User: The target is the DNA ligase N terminus from Alphaproteobacteria.

Target sequence: MKQFAQLLETLALTPSRNRKIEALADYFTKTPDPDRGYALAVMTGALSFAHVKPARLKEVVLAEVDPHLFALSYDYVGDLGETIALIWPHKGGTRALPALTDLIELLNTTPKAKIADLIAELLTSAEINERWALVKLATGGLRIGVSERLAKTALAEMSGKDLKDIEEIWHGIKMPYSELFA

Starting nanobody, numbered sequentially along the chain: QVQLVESGGGLVQAGGSLRLSCAASGRTDDLVTMGWFRQAPGKERESVAAIILSLDIAHYADSVKGRFTISRDNSKNTVYLQMNSLKPEDTAVYYCAASTGYAVTRPERYDYWGQGTQVTVSS

Predicted structure:
Amino acid sequence: MKQFAQLLETLALTPSRNRKIEALADYFTKTPDPDRGYALAVMTGALSFAHVKPARLKEVVLAEVDPHLFALSYDYVGDLGETIALIWPHKGGTRALPALTDLIELLNTTPKAKIADLIAELLTSAEINERWALVKLATGGLRIGVSERLAKTALAEMSGKDLKDIEEIWHGIKMPYSELFA
Amino acid sequence: QVQLVESGGGLVQAGGSLRLSCAASGRTDDLVTMGWFRQAPGKERESVAAIILSLDIAHYADSVKGRFTISRDNSKNTVYLQMNSLKPEDTAVYYCAASTGYAVTRPERYDYWGQGTQVTVSS
Repeated sequence: MKQFAQLLETLALTPSRNRKIEALADYFTKTPDPDRGYALAVMTGALSFAHVKPARLKEVVLAEVDPHLFALSYDYVGDLGETIALIWPHKGGTRALPALTDLIELLNTTPKAKIADLIAELLTSAEINERWALVKLATGGLRIGVSERLAKTALAEMSGKDLKDIEEIWHGIKMPYSELFA
Repeated sequence: QVQLVESGGGLVQAGGSLRLSCAASGRTDDLVTMGWFRQAPGKERESVAAIILSLDIAHYADSVKGRFTISRDNSKNTVYLQMNSLKPEDTAVYYCAASTGYAVTRPERYDYWGQGTQVTVSS
């Protein structure tokens, strides 16, 4: 999760398409399978979590934080993930977040009735700088502009393959896309 | 150091039930997840069920949903697998496993393993 959180922050702060491609290529080069394939799936919108919606996260926050403080902070910040990272009332850093693959599995398989409790425990355990990424991952609200085209371009740069070759592989593969990274 | 001891395996007719137990001993305070895996002859070890101990959040393989139930006692040192409506394909050695992290299905995420207990379902 730490490396993925750092990637998301870089992509959110970087205005340049070319710098985004470089950041993606660097992440894919340094990150082992299956984590990099699942990261690709989340960033391109191919993977989402049916039980984790913004309204559910607001319920989690409002169980721990004064509603007035949340409303003012959210109005000022304008981003749910940044707001939660800023105002979450616990110290954090008590336990490392699981690997991206394991976290995705948790979010995908945890029953609806338990998902709020799980998210609260993960937010409390997380380092402060990971909380934003956790919220973005969980809600599918990454909004960092990673299109399939941008992702394919980064894979071509990483591998040295032509974009055409990446596109041919892309159509026949399943998550976590290990064939794209071979 | 954690030690896991399974019990409750045996021979049962198809449609029958068994309850497996796994007792954990040693330094159990750091455990986050406990689970059950199984391995039939000539097959890879596969996840059956897992439970996040702090929240009692249960996860199940699709093949056992609605038939198997994972639970634990109040002490958090023993987990159970209630296996109902057993089928011949449920025949395997069943392993208890434990992790200091949020593990679900990946055996490489589990730090501690029991020796296994045989479950045989006859038709």

Reply: All structures and binding effects here are computed predictions, not measurements.

User: The binder's Val104, in CDR3, rests against the target's Glu105 and Leu106. Should V104R bind worse than the starting design?

Reply: No, it is predicted to bind about the same. Arginine keeps those contacts and hydrogen bonds to the target's Thr109 and Thr110, while binder Arg106 gains a salt bridge to target Asp102. However, binder Leu55 loses its backbone hydrogen bond to Lys114, so gains and losses may cancel. Val104 stays.

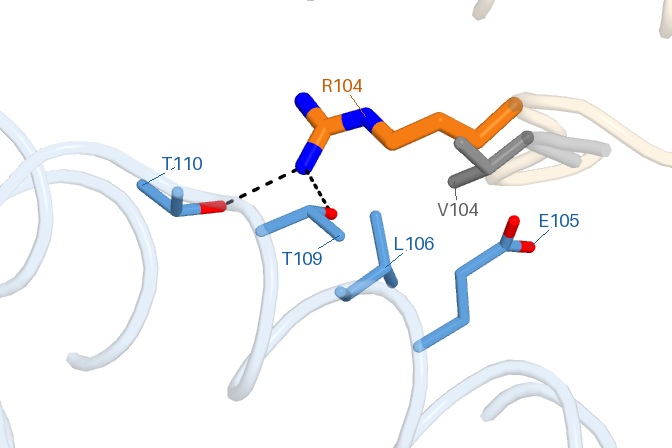
V104R near target Glu105, Leu106, Thr109 and Thr110, with the old side chain gray, the new one orange and target residues blue. These views use one predicted model apiece and draw its polar contacts as dashes; the text follows the consensus of the predictions, so the two can differ.

User: Ile57, in CDR2, lies against the target's Thr110, Lys114 and Leu118. How would I57Y change engagement?

Reply: It weakens predicted engagement sharply, and the mutant has no reliable placement on the target. The long, rigid ring may not fit where isoleucine does.

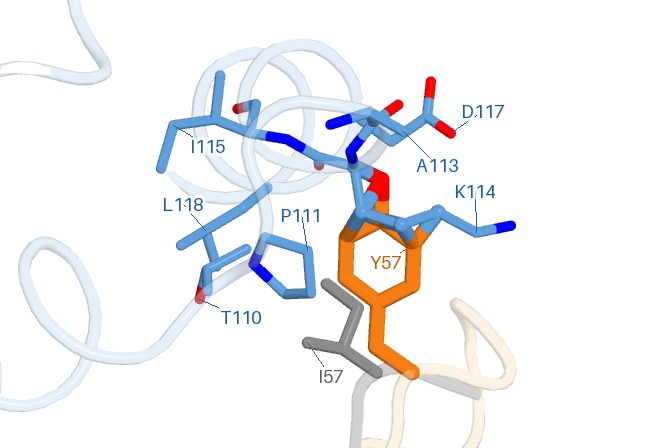
I57Y with target residues including Thr110, Lys114 and Leu118.

User: True or false: I57D, at that same spot, would boost affinity.

Reply: False; predicted affinity goes down. Aspartate touches and hydrogen bonds to the target's Thr110 but gives up Lys114 and Leu118. A polar bond probably cannot repay the lost hydrophobic contact.

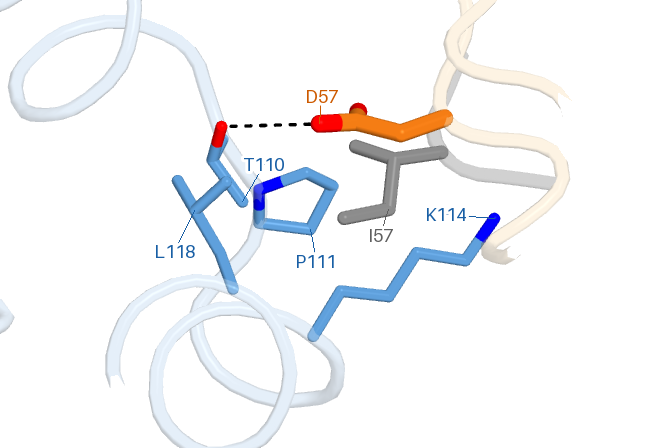
I57D beside target Thr110, Pro111, Lys114 and Leu118.

User: Ile52, also in CDR2, only grazes the target's Leu106, Leu118 and Glu121. Should I52F bind worse than the best design so far?

Reply: Yes, it is expected to bind worse. The ring does settle against both leucines, binder Tyr102 reaches target Ser125, and binder Thr105 hydrogen bonds to target Asp102. But binder Arg109 loses its salt bridge to that aspartate. The added bulk may displace CDR3, though the contacts leave the cause unclear.

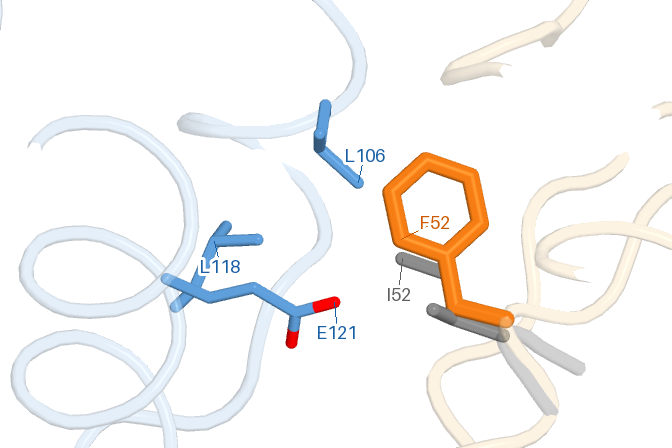
I52F among target Leu106, Leu118 and Glu121.

User: Leu55, in CDR2, nestles against the target's Asp117, Leu118 and Glu121, and its backbone hydrogen bonds to Lys114. What would L55M do to engagement?

Reply: Modelled engagement becomes much weaker, with no trustworthy bound arrangement. Methionine is also hydrophobic, so leucine's compact, branched shape may be what suits this helix.

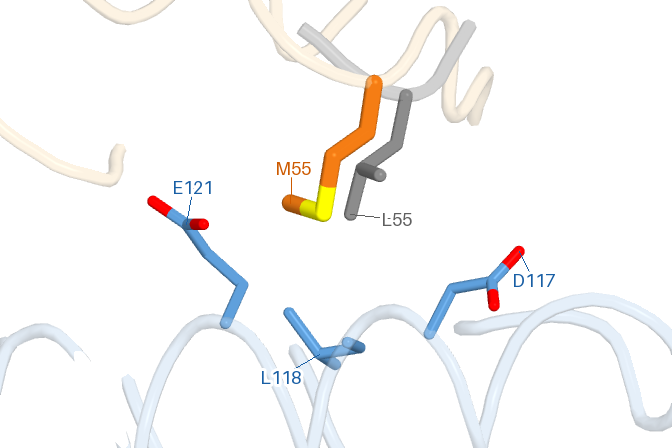
L55M next to target Asp117, Leu118 and Glu121.

User: Back to Ile57 and its contacts with the target's Thr110, Lys114 and Leu118. True or false: I57E would raise affinity.

Reply: False; computed affinity falls steeply, and the docking is uncertain. A negative charge might seem to suit Lys114, but lysine also has a long hydrocarbon stem. That stem and Leu118 probably favor a nonpolar partner.

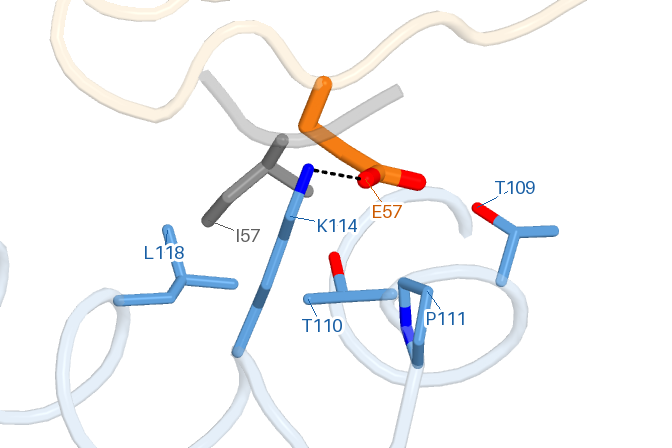
I57E with target Thr109, Thr110, Pro111, Lys114 and Leu118.

User: Val32, in CDR1, touches Arg95 in a target loop. Should V32W bind worse than the best design so far?

Reply: Yes, far worse in the prediction, which yields no dependable complex. Tryptophan can stack on arginine, but there may be too little room for it here.

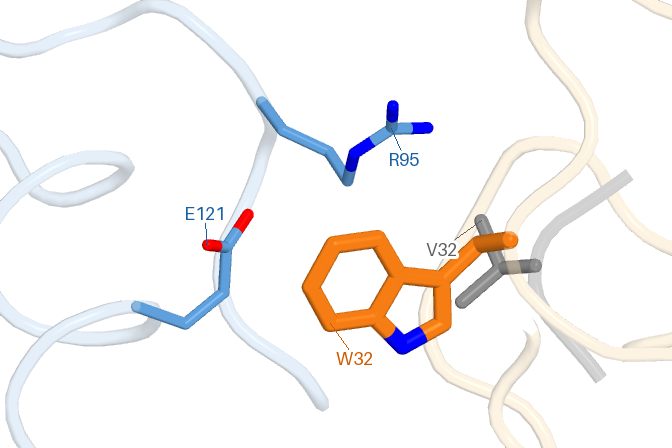
V32W near target Arg95 and Glu121.

User: The binder's Tyr102, in CDR3, contacts the target's Arg95, Pro98, Leu106, Glu121 and Leu122, and hydrogen bonds to Glu121. How would Y102A affect engagement?

Reply: It greatly weakens predicted engagement, leaving the binder without a convincing position. A methyl group cannot span the target's loop and helices as tyrosine does, so the substitution probably removes a central anchor.

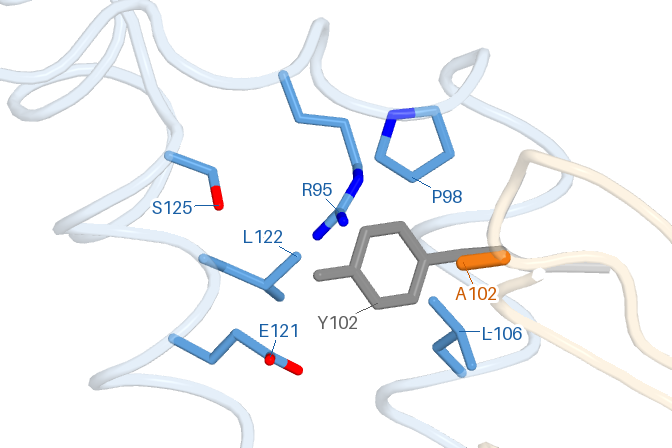
Y102A laid onto the earlier design's pose, with target Arg95, Pro98, Leu106, Glu121, Leu122 and Ser125.

User: True or false: I57M, changing the side chain that meets the target's Thr110, Lys114 and Leu118, would improve affinity.

Reply: False; predicted affinity drops. Methionine keeps Thr110 and Lys114 and adds Pro111, but loses Leu118, as aspartate did. Hydrophobicity alone seems insufficient, and isoleucine's branching may be what holds it against that leucine.

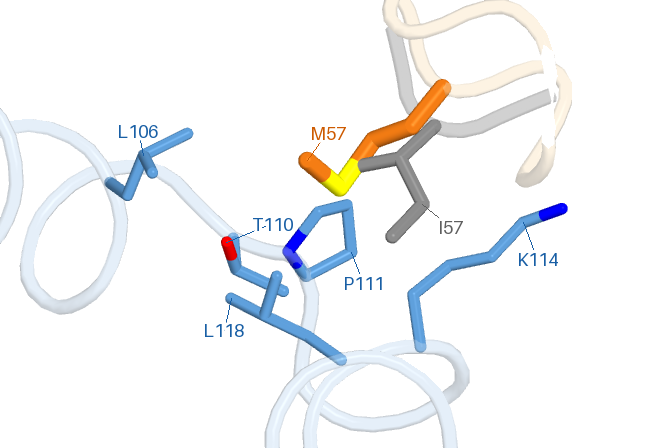
I57M among target Leu106, Thr110, Pro111, Lys114 and Leu118.

User: Should L55F, replacing the leucine against the target's Asp117, Leu118 and Glu121, bind worse than the best design so far?

Reply: Yes, it is predicted to bind much worse, and no clear binding mode emerges. With both a flexible chain and a flat ring faring badly, this position appears to select for leucine's shape.

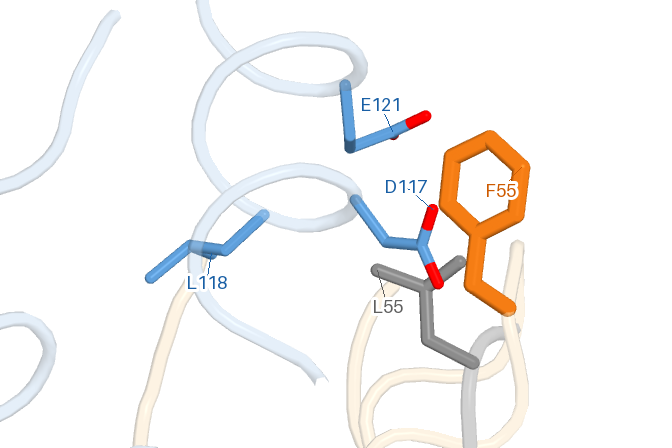
L55F beside target Asp117, Leu118 and Glu121.

User: Binder Tyr102 stretches from the target's Arg95 and Pro98 to Glu121 and Leu122. How would Y102G change engagement?

Reply: Computed engagement weakens severely, and the complex cannot be placed with confidence. Glycine may loosen CDR3, but alanine also fares very badly, so the missing tyrosine side chain is the likelier cause.

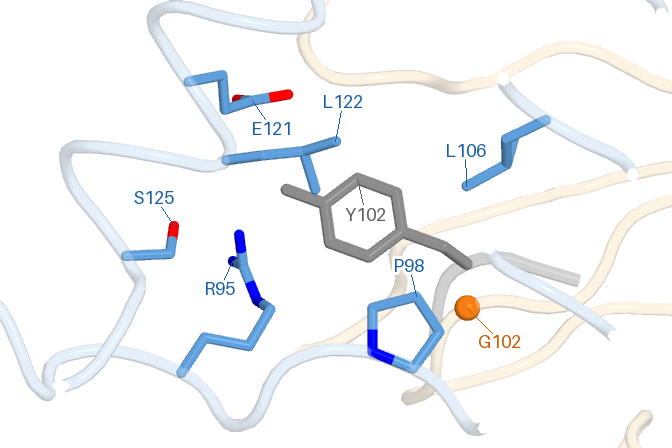
Y102G laid onto the earlier design's pose, with target Arg95, Pro98, Leu106, Glu121, Leu122 and Ser125.

User: Ser54, in CDR2, hydrogen bonds to the target's Glu121. True or false: S54D would boost affinity.

Reply: False; expected affinity plunges, and the model finds no credible fit. Serine can donate a hydrogen bond to glutamate, whereas aspartate normally cannot and probably repels it.

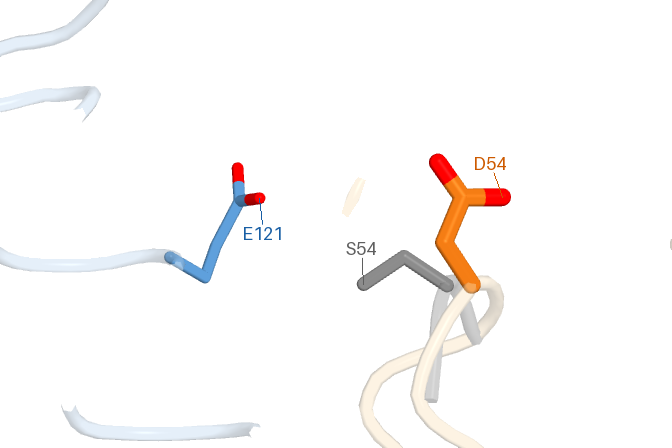
S54D next to target Glu121.

User: The binder's Thr105, in CDR3, presses against the target's Glu105 and hydrogen bonds to it. Should T105S bind worse than the best design so far?

Reply: No, it is predicted to bind better. Serine keeps the hydrogen bond and sheds the close packing. The hydroxyl appears to be the useful part, and removing the methyl may ease crowding beside the charged glutamate. T105S is carried forward as the best design so far.

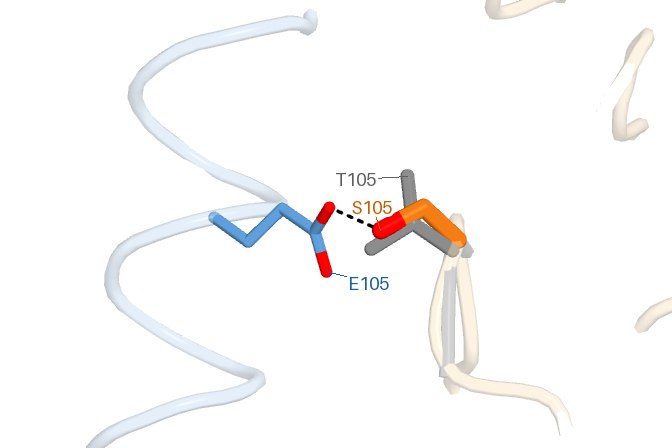
T105S beside target Glu105.

User: The binder's Arg109, in CDR3, lies against the target's Asp102 and forms a salt bridge with it. How would adding R109Q change engagement?

Reply: It strengthens predicted engagement. Glutamine instead hydrogen bonds to the backbone of target Leu97, and the binder shifts. Binder Asp30 and Asp56 gain backbone hydrogen bonds to target Arg95 and Lys114, respectively. Binder His59 moves from target Thr109 to Glu105, and binder Tyr102 leaves target Leu106.

The shorter, neutral side chain may allow a better overall seating that outweighs its lost salt bridge. T105S/R109Q becomes the best design so far.

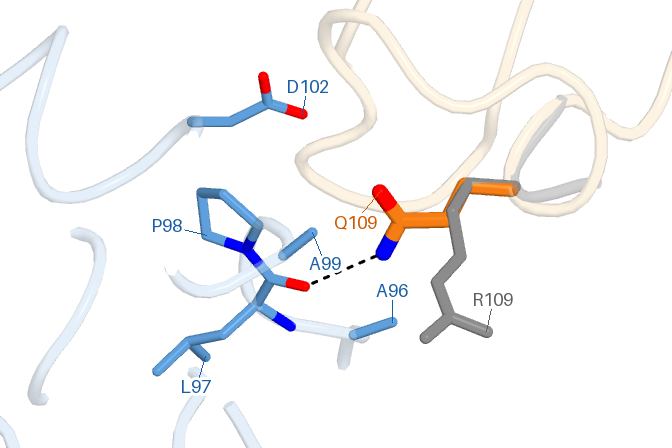
R109Q with the old binder laid onto the new pose, near target Ala96, Leu97, Pro98, Ala99 and Asp102.

User: Asp56, in CDR2, now has that backbone hydrogen bond to the target's Lys114. True or false: adding D56F would increase affinity.

Reply: False; modelled affinity goes down. Phenylalanine only brushes Lys114, and the backbone bonds from binder positions 56 and 30 disappear. Binder His59 returns to target Thr109, binder Val104 meets target Glu105, and framework Asp62 moves clear of that like-charged glutamate. The ring seems to disturb the seating while offering little contact itself. Asp56 stays.

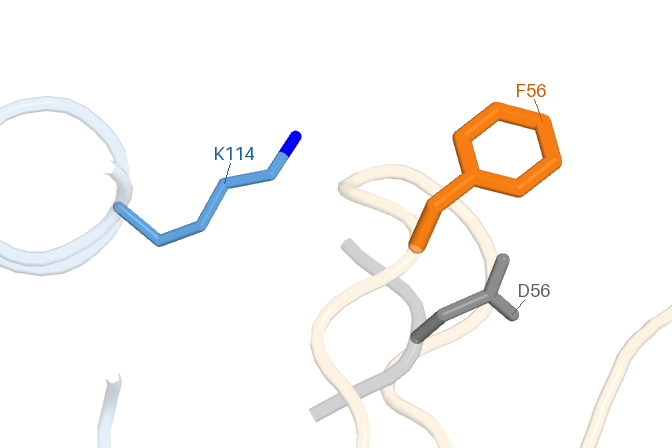
D56F near target Lys114.

User: Should D56W, replacing the same aspartate bonded to target Lys114, bind worse than the best design so far?

Reply: Yes, the prediction is worse. Tryptophan also loses the bond and scarcely reaches Lys114. Binder His59 swaps target Glu105 for Thr109 and Thr110, Asp62 again moves away from Glu105, and binder Tyr102 loses a backbone hydrogen bond with target Ala96. Both aromatics still have a backbone, so aspartate probably helps indirectly, through loop shape or attraction to the lysine.

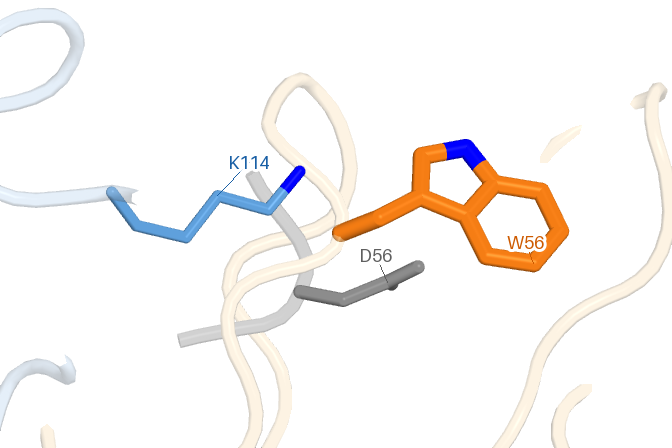
D56W near target Lys114.

User: Which design is best overall, and what does this target want from a binder?

Reply: The best is T105S/R109Q, predicted to bind far better than the start, with a confidently modelled interface.

Final sequence: QVQLVESGGGLVQAGGSLRLSCAASGRTDDLVTMGWFRQAPGKERESVAAIILSLDIAHYADSVKGRFTISRDNSKNTVYLQMNSLKPEDTAVYYCAASTGYAVSRPEQYDYWGQGTQVTVSS

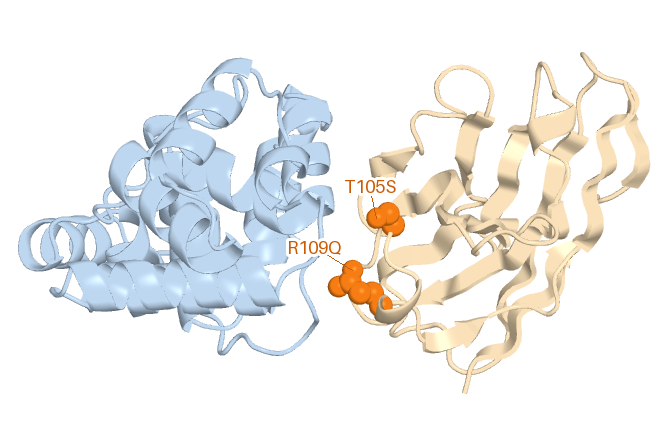
The whole final complex, with the target pale blue, the binder pale orange and the side chains that differ from the start as orange spheres.

The predictions favor keeping binder Tyr102 as an anchor, its ring against the target's Arg95, Leu97, Pro98 and Leu122, with a hydrogen bond to Glu121. In CDR2, they favor the branched hydrophobic Leu55 and Ile57 around target Leu118, a small hydrogen bond donor at 54 facing Glu121, and Asp56 near Lys114. In CDR1, compact Val32 and acidic Asp30 meet target Arg95.

In CDR3, they favor trimmed polar side chains: Ser105, which bonds to target Asp102 in the final pose, and Gln109, which reaches the Leu97 backbone. Binder Arg106 supplies a salt bridge to target Asp35, while position 104 accepts valine or, in the starting design, arginine.

They disfavor the aromatics tried at binder positions 32, 52, 55, 56 and 57, methionine at 55 or 57, negative charge at 54 or 57, and stripping away the Tyr102 side chain. Overall, the predictions favor a close fit of shape over added bulk.